Student: A glutamate stands out among the leucines and valines on one helical face of Glr2609, a protein from Gloeobacter. That face is the site for a 64-residue minibinder.

Target sequence: MRVFLDTNIVVSGVITPNGSPGRILHALRERRFELVSCVELAEEIVSVFGRPKIRQRYPHAVEALEQILALLLSETSMVVCQAGPLPTISDPADAVLLARAAAGGADYFVSGDKSDLLALDMYQNIKIVSAVQFLEILGENPVS

Starting binder: MSLEEKIRKEFRKALEEGQPKTLKEAFYELKKVIEEFEKKYPEDTVVINMRQQFKNLEEILKKQ

Computed backbone of the complex, before any changes:
């Protein structure tokens, strides 16, 4: 199955590896699904971790940035072409990511705690799910 | 230490020293590392896959 991970899932998964996002990244490293991603997500992550205040405050910021970039480079289903019309949602950056997931043939879009995306439920053939819901789809323990 | 772990260690060093602020700058730093490992391990599957993925991303970045 092909899965697009929201920026917050990727960042949280690296920073706090024991939570639901971290367990999803672990499942990815075990090749339990194919990652769909895009240049816009990668640029957002580099922009955040490239800020001097972030690098000064978080001594592991460069390690986190490397983990994310290496994950993008080591997965073969990376980065997709631009797609058609954007969905109508409040955050334009999220609209772009969801459109890229559609262009990449994602089956699932895993969103953080973004009620606008989760309330949409579906976009085209993509099911929008929370991190906990996605772990349940993978057959993980739903209690965590 | 596995070859993938060695490549990632060199990625971290390059990112720390280069302090890239854009995706293009970050990929430039990683490209230098990949090319060094390609010279040493030209037939290693990890190196080949990373090189190919990097080429794909470079083409996408050129179109933007």
């Amino acid at each position: 199955m092909r899965v697009f991970l929201d920026t917050n899932i990727v960042v949280s998964g690296v920073i706090t590896p024991n939570g639901s996002p971290g367990r999803i990244l672990h499942a990815l490293r075990e090749r339990r699904f194919e990652l769909v991603s895009c240049v816009e997500l990668a640029e957002e992550i580099v922009s955040v971790f490239g800020r001097p205040k972030i690098r000064q405050r978080y001594p592991h910021a460069v390690e986190a940035l490397e983990q994310i970039l290496a994950l993008l480079l080591s997965e073969t289903s990376m980065v997709v072409c631009q797609a058609g019309p954007l969905p109508t949602i409040s955050d334009p950056a999220d609209a772009v990511l969801l459109a890229r997931a559609a262009a990449g043939g994602a089956d699932y879009f895993v969103s953080g705690d973004k009620s606008d995306l989760l309330a949409l439920d579906m976009y085209q053939n993509i099911k929008i799910v929370s991190a906990v819901q996605f772990l349940e789809i993978l057959g993980e323990n739903p209690v965590s | 230490m596995s070859l993938e772990e060695k490549i990632r260690k060199e990625f971290r060093k390059a990112l720390e020293e280069g302090q890239p602020k854009t995706l293009k700058e970050a990929f430039y730093e990683l490209k230098k590392v990949i090319e060094e490992f390609e010279k040493k391990y030209p037939e290693d599957t990890v190196v080949i896959n990373m090189r190919q993925q990097f080429k794909n991303l470079e083409e996408i970045l050129k179109k933007q």

Tutor: That is the target's E66. The binder's first helix lies across it, its second meets A42, E43, V46 and L69, and its third reaches L73 and V39. Every structure and binding effect here is inferred by computation, not observed. Each round makes replacements in the template, the best design so far, and is compared with it.

Student: Is A to L at binder position 26 favourable or unfavourable?

Tutor: Unfavourable, by prediction. A26, in the second helix, rests against the target's V46. With leucine there is no reliable binding arrangement, perhaps because the larger side chain crowds a close fit.

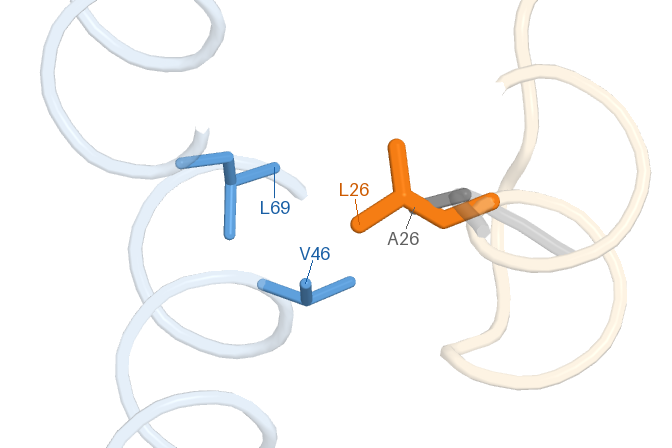
A to L at position 26 near target V46 and L69, with the old side chain gray, the new one orange and target residues blue. Each close-up shows one of several predicted models, with close polar atoms joined by dashes; the text goes by what most predictions agree on, which may be fewer bonds.

Student: Does R to K at position 12 make a stronger or weaker binder?

Tutor: A weaker one is predicted. R12, in the first helix, lies against target E63 and forms a salt bridge with E66. Lysine keeps the charge, yet the binder's placement becomes uncertain. Arginine's longer reach and broad hydrogen-bonding tip may matter.

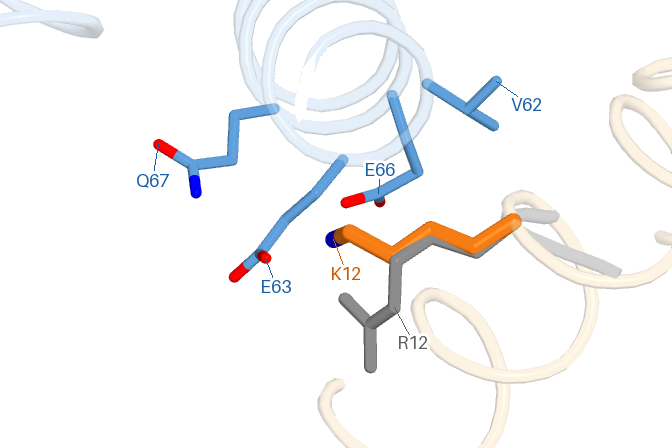
R to K at position 12, overlaid on the template's pose, near target E63 and E66.

Student: Does R to K at position 8 bring stronger binding?

Tutor: No, modelled binding weakens. R8, one turn away, also pairs with target E66 and touches A70. The lysine variant cannot be placed with confidence, again suggesting that charge alone is insufficient.

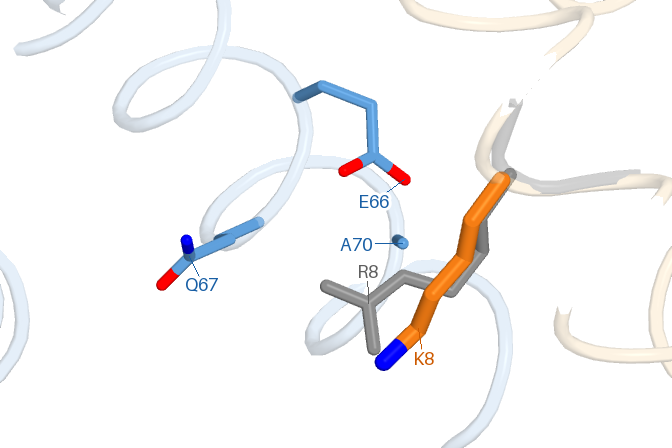
R to K at position 8, overlaid on the template's pose, near target E66, Q67 and A70.

Student: How would you classify R to N at position 8?

Tutor: As affinity-reducing in the prediction. No dependable pose emerges. Asparagine is short and neutral, so it cannot supply the salt bridge to target E66. Both results here suggest a need for arginine's shape together with its charge.

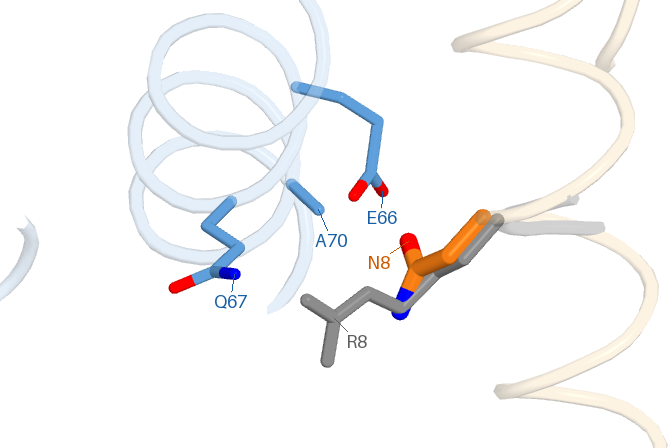
R to N at position 8, overlaid on the template's pose, near target E66, Q67 and A70.

Student: Verdict on L to H at position 15?

Tutor: Predicted to be detrimental. L15, in the first helix, nestles against target L65, E66 and L69. Histidine leaves the docking unresolved, plausibly because a polar ring suits those leucines poorly.

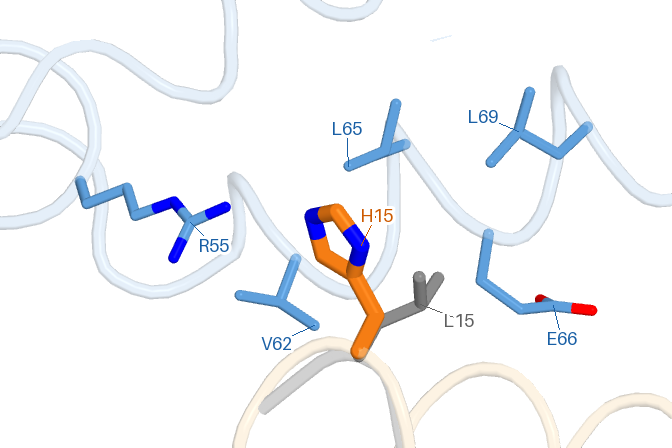
L to H at position 15, overlaid on the template's pose, near target L65, E66 and L69.

Student: Would you expect F to I at position 27 to loosen the hold?

Tutor: No, the computed hold tightens. F27, in the second helix, only grazes target L69, and isoleucine makes no lasting contact, so the contacts do not explain the gain. I27 enters the template.

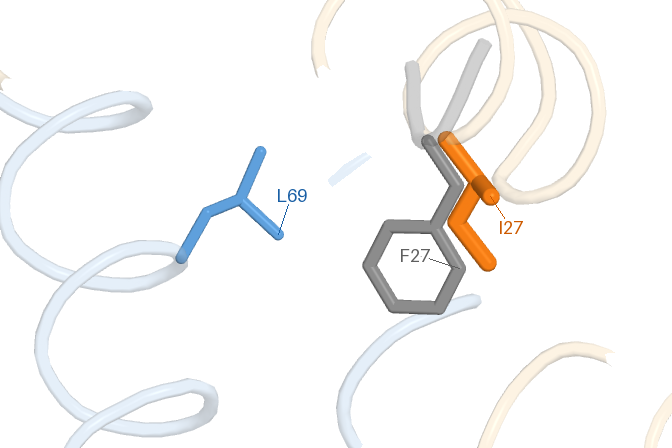
F to I at position 27 near target L69.

Student: Is L to M at position 57 favourable or unfavourable?

Tutor: The prediction is favourable. L57, in the third helix, now only brushes target V39, L73 and M78, whereas methionine settles against L73 and V79. Its longer, flexible chain probably fills this hydrophobic patch better. M57 is kept.

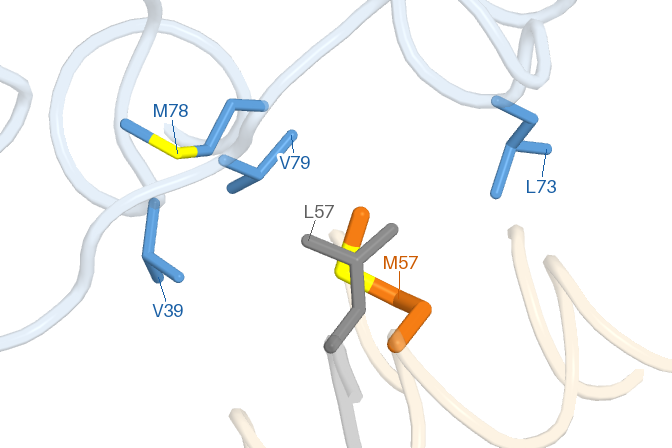
L to M at position 57 near target V39, L73, M78 and V79.

Student: Stronger or weaker with R to K at position 12, L to I at 23 and L to I at 30?

Tutor: Much weaker, as modelled, with no trustworthy pose. Besides R12's salt bridge, this alters two second-helix leucines: L23 sits against target A42 and E43, its backbone hydrogen-bonding to E43, and L30 meets L69. Isoleucine's branching could disturb either fit, but only K12 has a separate, also unfavourable, result.

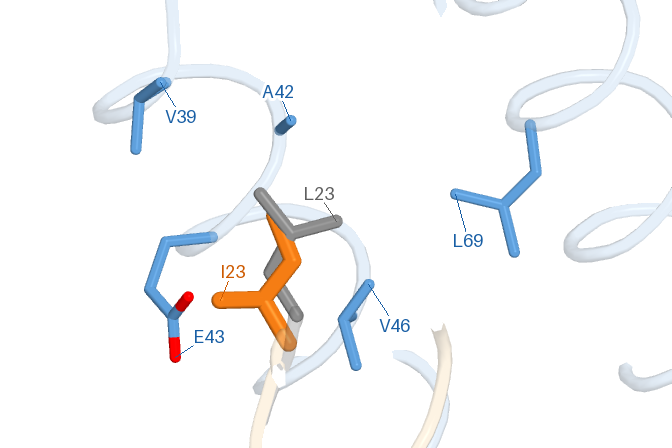
L to I at position 23, overlaid on the template's pose, near target A42, E43 and V46.

Student: Do L to H at position 15, K to R at 24 and N to H at 49 strengthen binding?

Tutor: No, predicted binding weakens sharply, and the placement is unclear. In the template, L15 covers target L65 and L69, K24 skims E43, and N49, in the third helix, hydrogen-bonds to E75. H15 is already unfavourable alone; the other replacements' shares are unknown.

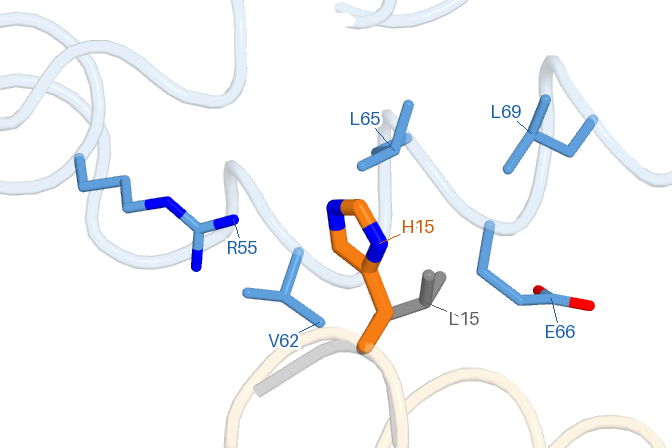
L to H at position 15, overlaid on the template's pose, near target L65, E66 and L69.

Student: How do you classify R to T at position 8, L to Q at 15 and L to W at 61?

Tutor: As strongly affinity-reducing, by computation. No convincing complex forms. Threonine cannot make R8's salt bridge to target E66, glutamine brings polarity beside L65 and L69, and tryptophan adds bulk where the third helix meets V39. Any of these could contribute.

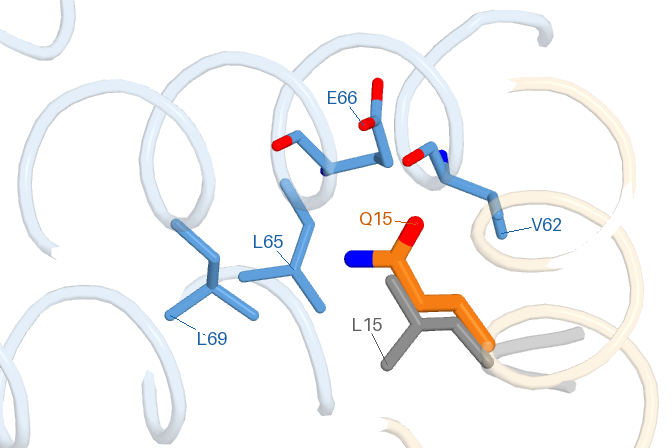
L to Q at position 15, overlaid on the template's pose, near target L65, E66 and L69.

Student: Verdict on Q to T at position 19, L to M at 23 and Q to I at 64?

Tutor: Highly detrimental in the prediction, with the binding geometry left in doubt. In the template, loop residue Q19 glances off target R55, L23 contacts A42 and E43, and the terminal Q64 leans on V39. Position 23 may need leucine's shape, but it never changes alone.

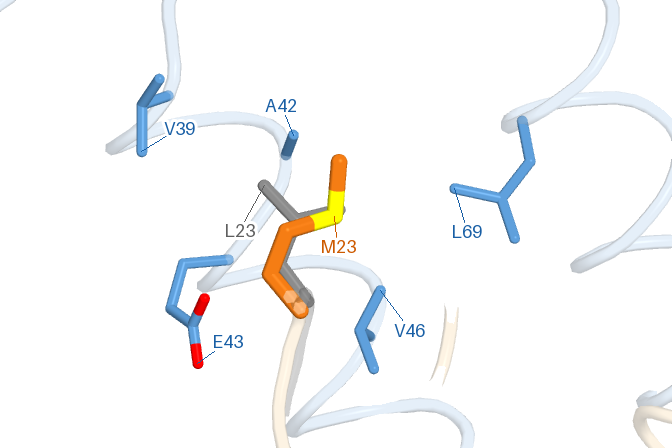
L to M at position 23, overlaid on the template's pose, near target A42, E43 and V46.

Student: Would Q to N at position 53 with N to I at 56 loosen the hold?

Tutor: No, it is predicted to tighten greatly. Both sit in the third helix. Q53 lies along target L73, S74 and E75; the shorter asparagine hydrogen-bonds to the backbone of L72, L73 and T76 and touches L73 and M78. Its amide seems well placed for backbone groups exposed where the target helix ends. N56 has no persistent partner, while isoleucine lays a hydrophobic surface against M78 and V80.

Elsewhere, binder F11 gains target A70 and L73, and R8 gains Q67. Binder I27 loses a contact it has acquired with L73, and the hydrogen bonds from L23 to E43 and N49 to E75 disappear. The credit cannot be divided, and both replacements join the template.

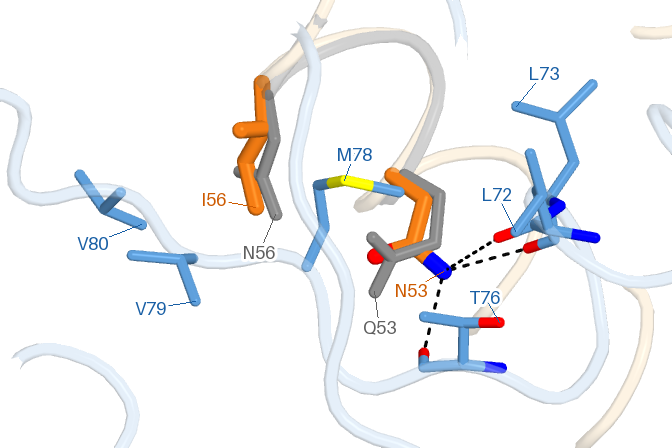
Q to N at position 53 and N to I at 56, with the old binder overlaid on the new pose, near target L72, L73, T76, M78 and V80.

Student: Is F to A at position 11 favourable or unfavourable?

Tutor: Very unfavourable, according to the prediction. This first-helix ring covers target A70 and L73, while alanine scarcely reaches E66. Binder R8, I56 and I60 also lose target Q67, V80 and Q82, respectively, suggesting that the ring helps seat the whole binder.

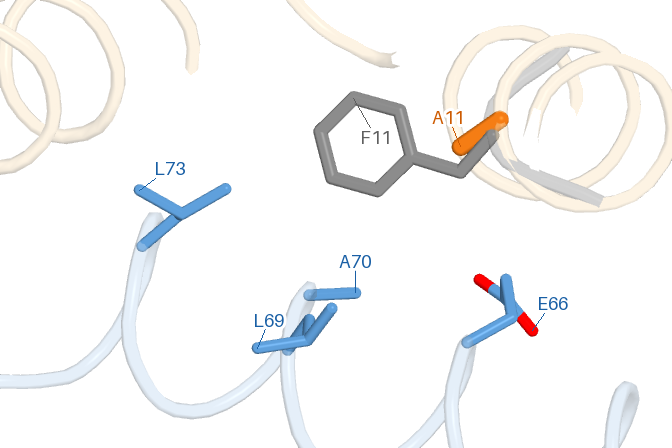
F to A at position 11 near target E66, A70 and L73.

Student: Stronger or weaker with R to Y at position 8 and E to I at 16?

Tutor: Expected to be much weaker. Tyrosine lies against target E66 and A70, but arginine's salt bridge and Q67 contact are gone. I16 meets V62 as E16 does, and binder Q19 loses a hydrogen bond to target R55. The missing salt bridge is a plausible cause, though the two replacements are not separated.

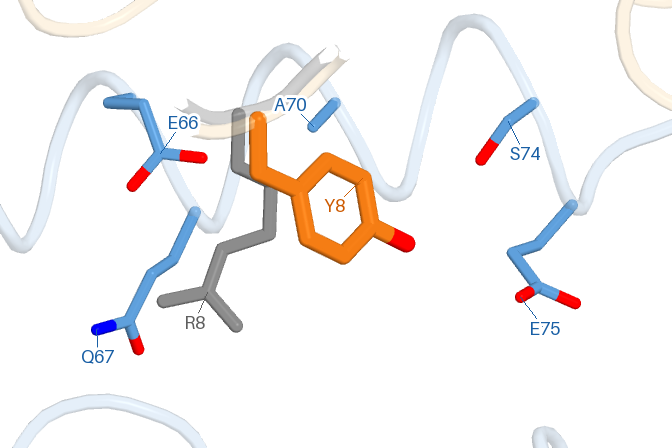
R to Y at position 8 near target E66, Q67 and A70.

Student: Do K to T at position 21, E to D at 35 and N to R at 49 bring stronger binding?

Tutor: Yes, stronger binding is predicted. Loop position 21 stays at the fringe near target V46 and G50, and second-helix position 35 has no regular partner either way. N49 only skirts L73 and S74, whereas arginine lies against S74 and hydrogen-bonds to its backbone. Binder M50 gains contact with S74 but loses a backbone hydrogen bond with L73, while R8 loses Q67 and L15 loses L69. R49 is the likeliest contributor, though it is not isolated here. All three are carried forward.

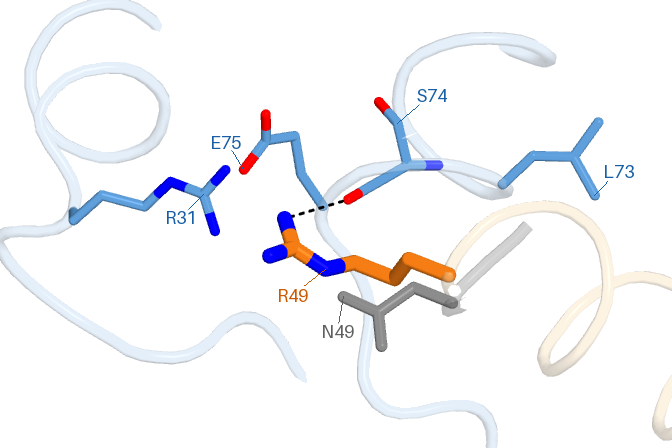
N to R at position 49 near target L73, S74 and E75.

Student: How would you classify V to T at position 46 of the binder?

Tutor: As about neutral for predicted affinity. Both similarly sized side chains only brush target S74 from the third helix, so the added hydroxyl apparently has little to do. The template keeps valine.

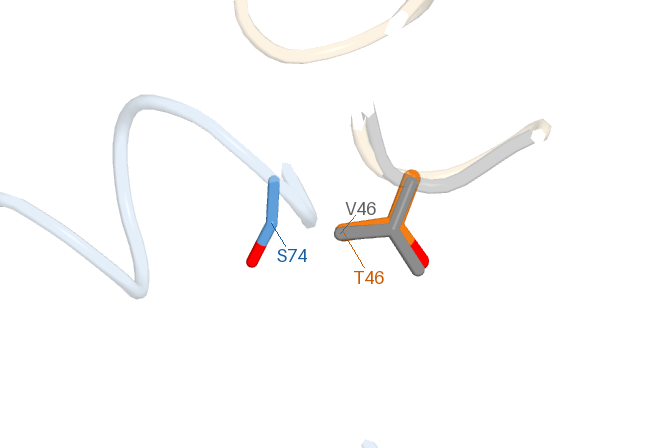
V to T at binder position 46 near target S74.

Student: Verdict on R to M at position 49?

Tutor: Detrimental, as computed. Methionine still rests on target S74 but cannot make arginine's hydrogen bond to its backbone, which suggests that bond is useful.

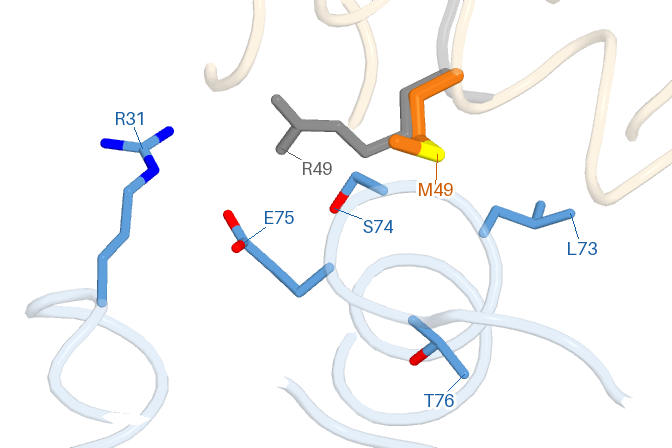
R to M at position 49 near target L73, S74 and E75.

Student: Would R to L at position 49 loosen the hold?

Tutor: Yes, the modelled hold loosens greatly. Leucine loses both the hydrogen bond and the packing with target S74, just grazing L73, although binder F54 gains contact with L73. Arginine, methionine and leucine rank in that order, suggesting that reach and hydrogen bonding both count.

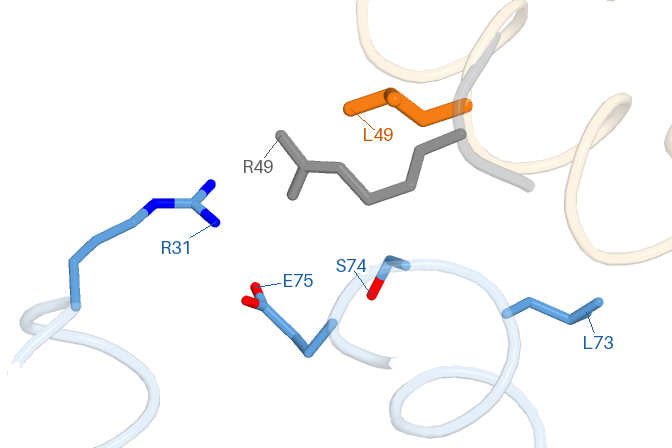
R to L at position 49 near target L73, S74 and E75.

Student: Which design is best overall?

Tutor: The template carrying T21, I27, D35, R49, N53, I56 and M57. Its modelled interface is confident, and it is predicted to bind far better than the start.

Final binder: MSLEEKIRKEFRKALEEGQPTTLKEAIYELKKVIDEFEKKYPEDTVVIRMRQNFKIMEEILKKQ

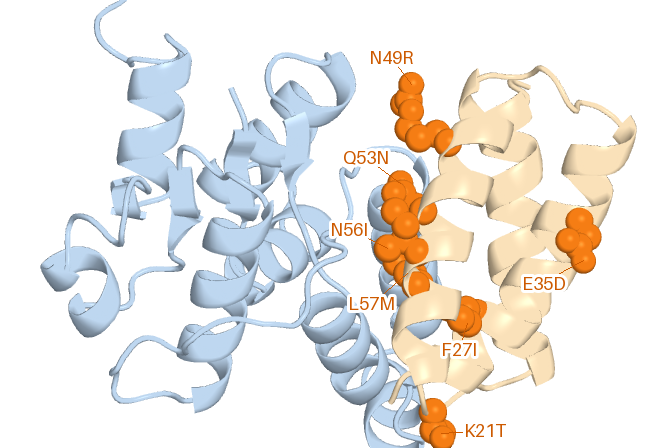
The whole final complex, with the target pale blue, the binder pale orange and side chains that differ from the start as orange spheres.

Student: What does this target want from a binder?

Tutor: The predictions favour arginines at binder positions 8 and 12, which finally pair with target E66 and E63, respectively. Beside them they favour a large hydrophobic ring at 11 over A70 and L73, leucine at 15 against L65, and a small residue at 26 against V46. Leucines at 23, 30 and 61 also carry the interface, though they change only in combinations.

Along the third helix, they favour a long hydrogen-bond donor, arginine, at 49 for the backbone of target S74, and flexible methionine at 57 against V39, L73 and M78. Asparagine at 53 for the L73 and T76 backbone and isoleucine at 56 over M78 and V80 are supported as a pair. Isoleucine is preferred to phenylalanine at 27, for unclear reasons.

The predictions argue against even lysine at 8 or 12, shrinking 11 to alanine, polar residues at 15, extra bulk at 26, and purely hydrophobic side chains at 49.